The target is large ribosomal subunit protein bL21c from Guillardia theta.

Target sequence: MKYAIIEASGKQFWVEPGRFYDFNSLNVEPGDKIALTRVLLINDNGNITVGKPCLDNVKVEATVLGHLRGQKVTVYKMQPKKKTRKKQGHRTNLTRLLIDNIIN

Starting minibinder sequence: MDPLIEQFLRTVEKRYSPRSVRRVRRTIRRVKREAEAEAGDMSPEAARDRFLRRAFFKAIRILAGD

Computed backbone of the complex, before any changes:
């Protein structure tokens, strides 16, 4: 089993080759190949390596699958019938990446 | 203790402060208790994998905030 924990946009992601994950929007196009270099931990068939905070000479290769909008978040302040505040749904723009390989 | 957890902790002990190590150890113990309570009908292998994934993920988050 091979997996990594990476950091992107202040968040940590558990990633495995052959799976896709949704990251905060990246300035990339569908079909692009990119590398995620902020790798905090890898497990390579039972060999655990931990960074300080990031591992050197480790990268996660990914292919951009596309862009999408995340879950709509609505913030309620005035639910009663008194005064209705106009609410806008806030969606996070996401980039879906297929994890191709973990290079260590 | 799980061999992978032992290997991970040895690495952390060499590189991080005793305070960080204590926090990581405490978190791993908590995750273990939670995983055992939630195991249900899981195979031993699946339960171990779930525990390890959660333990490493939470431990790394502690260390990344360091």

All structures and changes in binding described here come from computation, not from measurement.

The first variant carries D49R, in helix 3 of the binder, and ranks lower than the starting design. D49 only grazes target M1, and the arginine variant cannot be placed on the target with confidence. So slight a contact does not explain the loss. The starting design remains the incumbent, the best design so far, on which each new mutation is made.

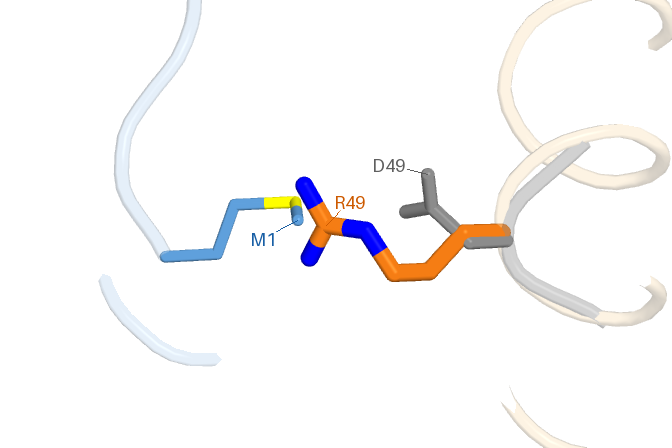
D49R near target M1, with the variant laid onto the incumbent's pose, the old side chain in gray, the new one in orange and the target in blue. These views use one predicted model apiece and draw its polar contacts as dashes; the text goes by what most predictions agree on, which may be fewer bonds.

F57A, also in helix 3, weakens predicted binding. F57 rests against target I5, Q12 and F13, whereas the alanine variant has no reliable pose. A methyl group probably leaves bare much of the surface that the ring covers.

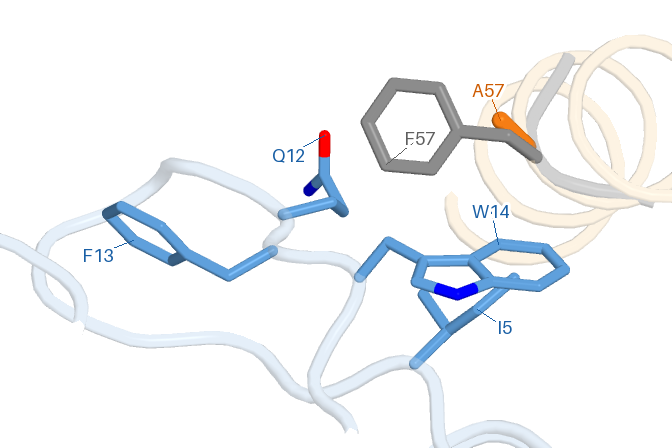
F57A overlaid on the incumbent's pose, with target I5, Q12, F13 and W14.

With R53E, one turn earlier in the helix, predicted affinity decreases. R53 lies against target W14 and forms a salt bridge with target E16. The variant's placement is uncertain, but glutamate would shorten the side chain and bring a negative charge toward that acidic partner.

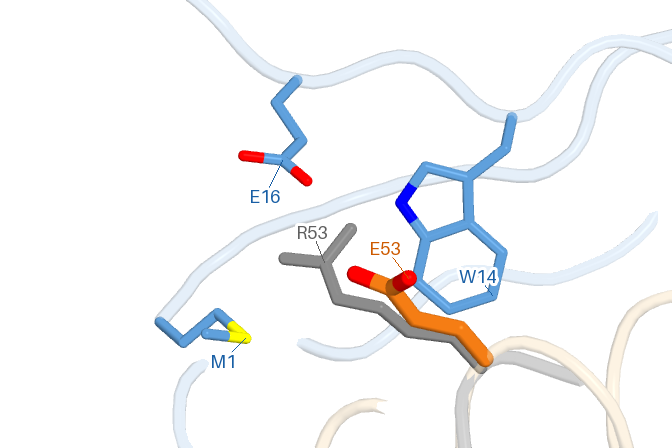
R53E superimposed on the incumbent's pose, beside target M1, W14 and E16.

R61M, toward the end of helix 3, scores below the incumbent. R61 both touches target Q12 and hydrogen bonds to it. No dependable complex emerges for methionine, which could plausibly supply some packing but cannot replace arginine as a hydrogen bond donor.

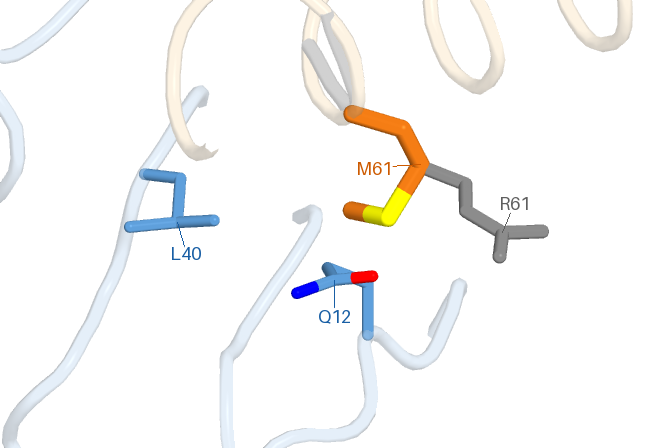
R61M laid onto the incumbent's pose, with target Q12 and L40.

R53K gives a predicted loss. Lysine keeps the positive charge, yet the model is too uncertain to show whether the contacts with target W14 and E16 survive. Together with R53E, this suggests that charge alone is insufficient and that arginine's reach or flat guanidinium group matters.

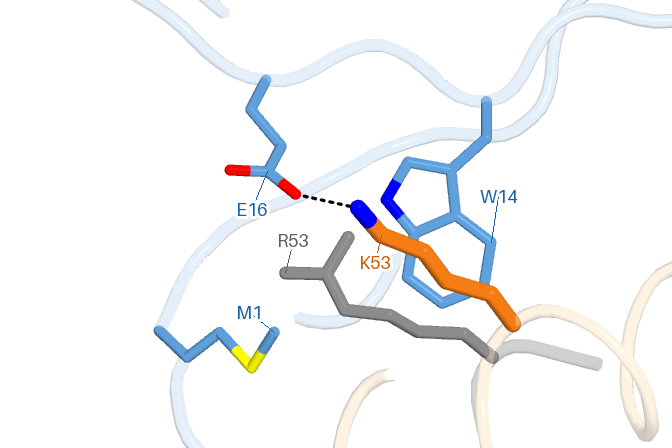
R53K with target M1, W14 and E16.

In helix 1, F8Y ranks lower. F8 sits against a hydrophobic patch formed by target L41, I48 and V50. The tyrosine variant lacks a trustworthy pose, but its added hydroxyl may be costly to bury among side chains that offer no hydrogen bond partner.

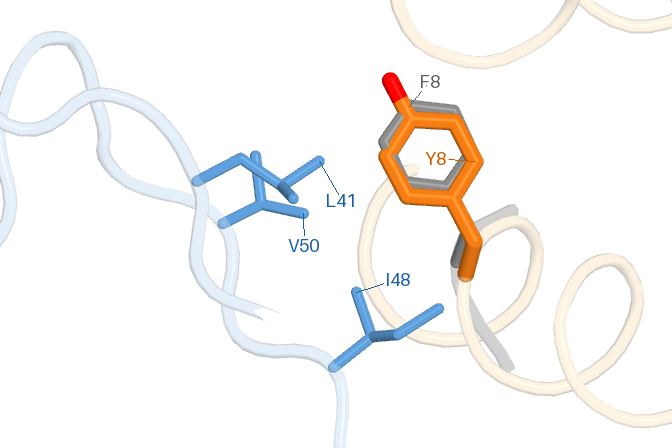
F8Y beside target L41, I48 and V50.

For F8I, predicted binding is weaker. The new contacts cannot be assigned reliably, although isoleucine is hydrophobic like the patch it would face. The two substitutions suggest that this site needs phenylalanine's size and shape as well as its nonpolar character.

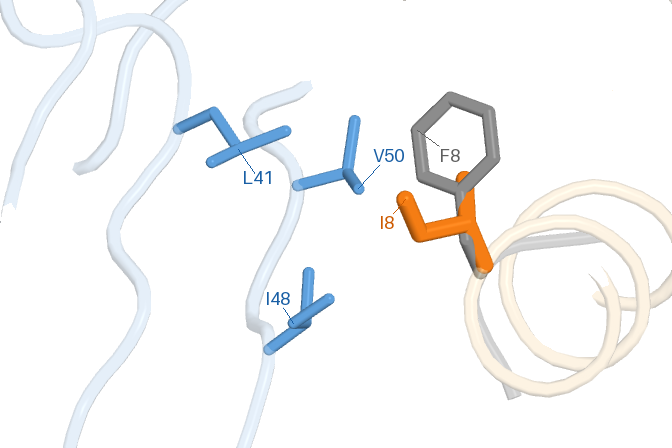
F8I with target L41, I48 and V50.

T11K, in helix 1, increases predicted affinity. Threonine touches target V50, while lysine lies along target I48 and hydrogen bonds to that residue's backbone and to target N47. Binder Q7 also gains a hydrogen bond to the backbone of target G46. The longer side chain appears to reach polar groups on this strand that threonine cannot. This variant becomes the incumbent.

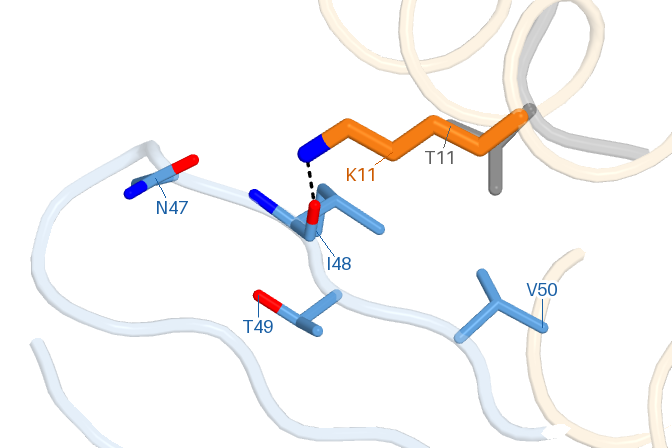
T11K alongside target N47, I48, T49 and V50.

D49R, now made in the design containing K11, produces a large predicted gain. In place of aspartate's glancing contact with target M1, arginine lies against target W14 and forms a salt bridge with target E16. These interactions apparently outweigh the nearby like charge of target R19. Elsewhere, binder L4, Q7 and L52 gain contacts with target I48, N47 and W14, respectively, while binder R53 gives up its salt bridge to target E16 and binder R61 loses its packing against target Q12.

The same mutation ranks lower in the starting design, so its effect depends on the background. Perhaps K11 settles the binder into a pose that R49 can exploit. The incumbent now carries T11K/D49R.

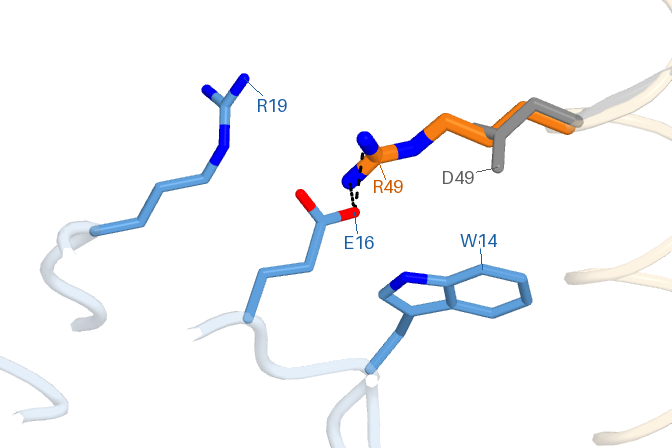
D49R with target W14, E16 and R19, the previous binder laid onto the new pose.

R15L, in helix 1, scores below this incumbent. R15 hydrogen bonds to the backbone of target V50 and, through its own backbone, to target K52. Leucine merely touches V50, and contacts also disappear between binder L52 and target W14 and between binder F56 and target I5. Nonpolar packing seems a poor exchange for the hydrogen bonds here.

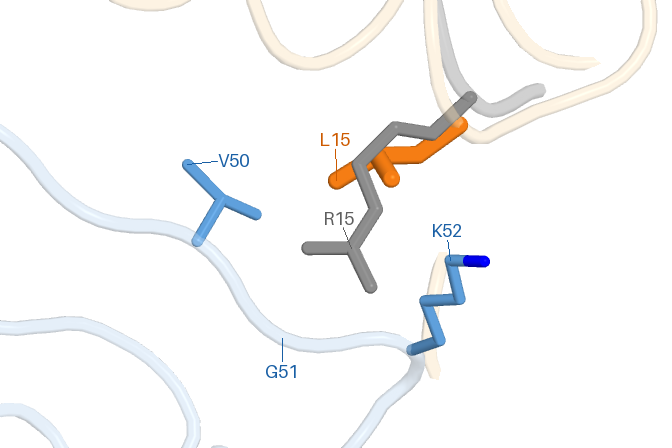
R15L near target V50, G51 and K52.

F57Y makes predicted binding far weaker. In the incumbent, F57 is surrounded by target I5, Q12, F13 and W14, and with tyrosine no convincing arrangement is found. Since alanine also loses, the site probably needs a ring but has little room or polar compensation for a hydroxyl.

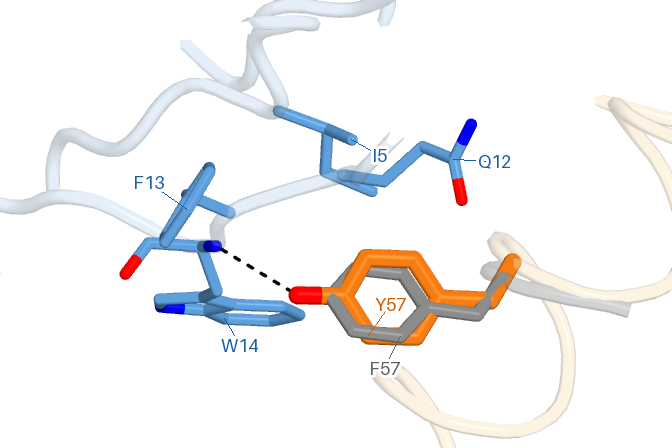
F57Y with target I5, Q12, F13 and W14.

The helix 1 variant Q7F ranks much lower. Q7 hydrogen bonds to the backbone of target G46 and I48 while resting against target N47 and I48. The variant's pose is unresolved, but a phenyl ring cannot make those bonds and may be too bulky for the site.

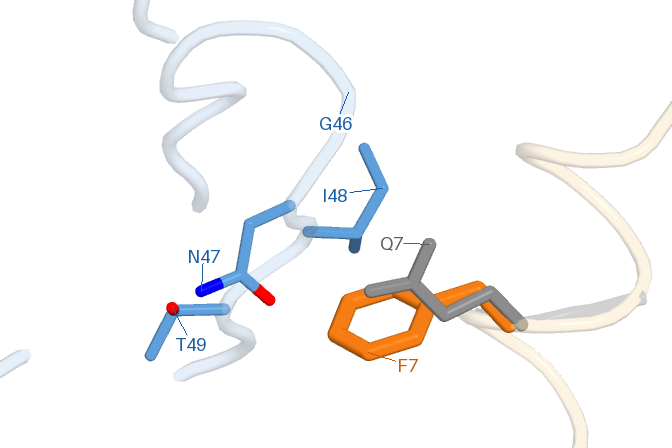
Q7F overlaid on the incumbent's pose, beside target G46, N47, I48 and T49.

With K11W, predicted affinity decreases sharply. Lysine's slender chain follows target I48 and brings its amine to that residue's backbone and to target N47. A rigid indole is unlikely to reproduce this geometry, though the variant cannot be positioned well enough to tell.

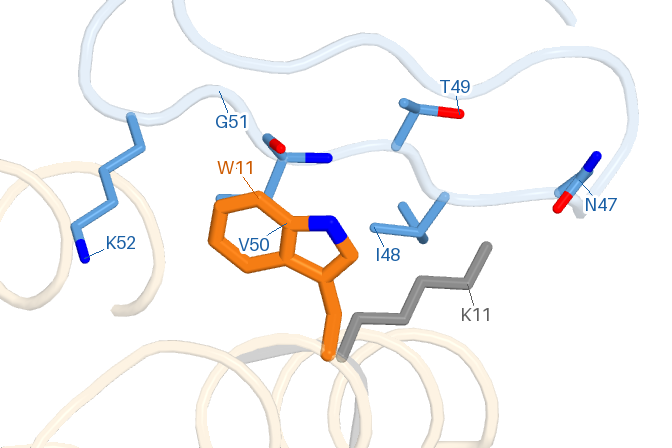
K11W laid onto the incumbent's pose, with target residues N47 through K52.

L52F, in helix 3, brings a predicted loss. Both leucine and phenylalanine contact target W14, so the larger ring gains no new partner. A contact between binder V12 and target V50 disappears, but the contacts give no clear explanation for the result.

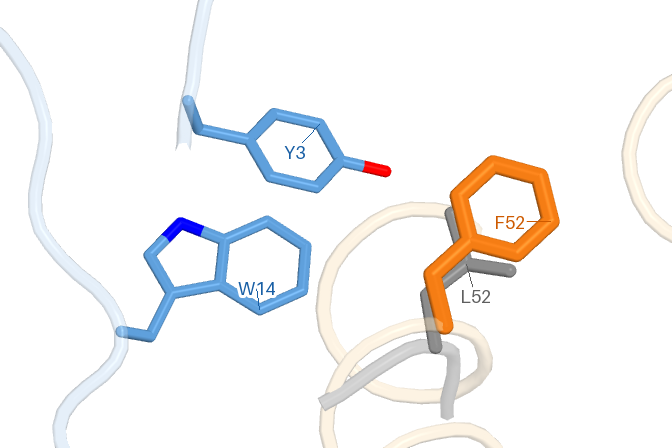
L52F beside target Y3 and W14.

K11R scores far below the incumbent. Arginine retains the hydrogen bonds to target N47 and the I48 backbone, while its packing shifts from target I48 to V50. That modest change does not readily account for so large a loss, although lysine is the only residue tried here that is seen lying against I48.

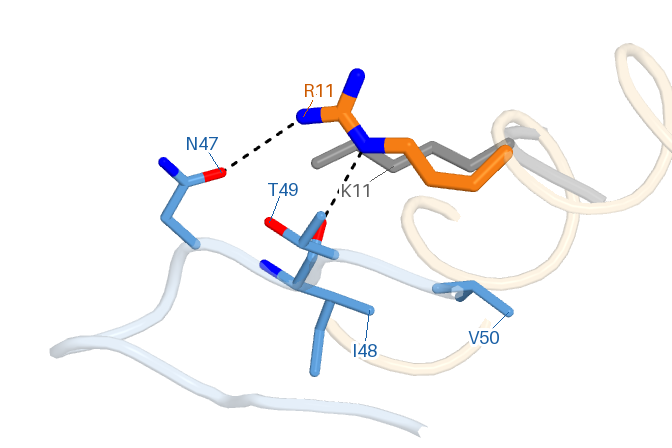
K11R with target N47, I48, T49 and V50.

For F56L, in helix 3, predicted binding is weaker. F56 spans target I5, L41 and I48, whereas leucine keeps I48 and otherwise meets target Y3 and W14. Binder R49 and R61 gain packing against target M1 and Q12, respectively, but binder L52 and F57 lose target W14, and binder Q7 loses target N47. The smaller side chain seems to reseat the interface less favorably.

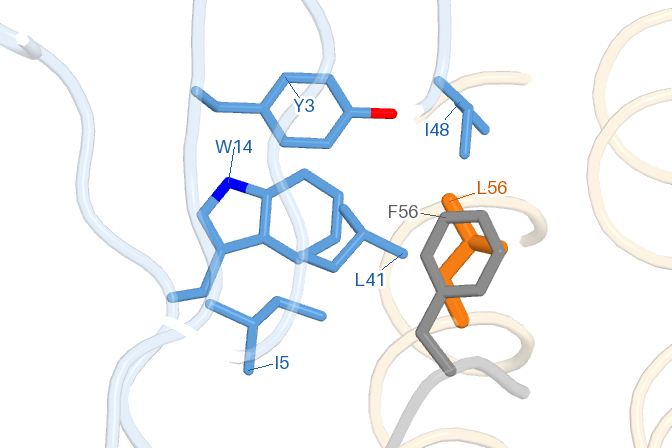
F56L among target Y3, I5, W14, L41 and I48.

Y16W, in the loop after helix 1, ranks higher. Tyrosine hydrogen bonds to the backbone of target G51 and touches target K52, while tryptophan gives up the bond and lies against both residues. Its broader ring may cover this part of the target well enough to offset both that bond and a lost contact between binder V12 and target V50. The mutation is kept.

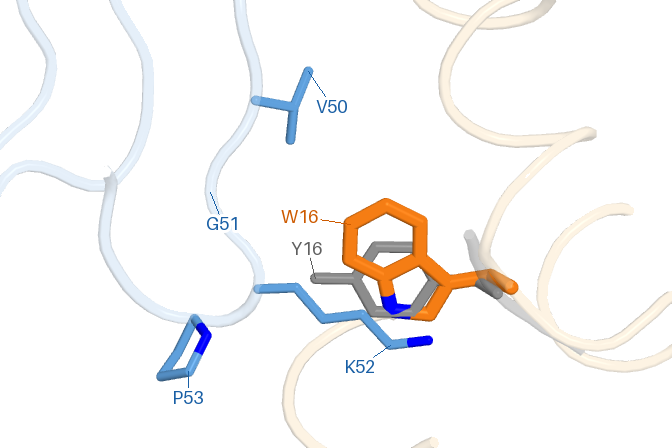
Y16W near target V50, G51, K52 and P53.

The best design overall is T11K/Y16W/D49R, which ranks far higher than the start and has a confidently predicted interface.

Final sequence: MDPLIEQFLRKVEKRWSPRSVRRVRRTIRRVKREAEAEAGDMSPEAARRRFLRRAFFKAIRILAGD

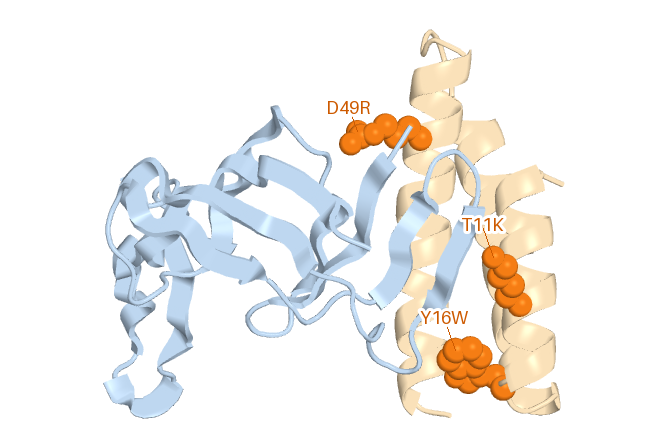
The final complex, with the target in pale blue, the binder in pale orange and the side chains that differ from the start as orange spheres.

The predictions favor a binder that covers the target's hydrophobic strand surfaces with closely fitting phenylalanines. Binder F8 meets target L41, I48 and V50, binder F56 meets target I5, L41 and I48, and binder F57 meets target I5 and Q12 through W14. Binder L4 and I60 extend this packing, though neither is varied here. Leucine is preferred to phenylalanine at binder position 52, and tryptophan to tyrosine at position 16, over target G51 and K52.

Around this core, the favored side chains make specific polar contacts. Binder Q7, K11 and R15 hydrogen bond along the target from G46 to K52, largely to its backbone, and binder R61 bonds to target Q12. Arginines at binder positions 49 and 53 lie against target W14, with R49 also pairing with target E16, although the benefit of R49 appears only with K11 present.

The predictions disfavor shrinking the core rings, adding a hydroxyl at binder position 8 or 57, placing an acid at position 53, and replacing the hydrogen bonding side chains at positions 7, 11, 15 and 61 with hydrophobic ones. Even lysine and arginine are not interchangeable: the modelled interface prefers lysine at binder position 11 and arginine at position 53.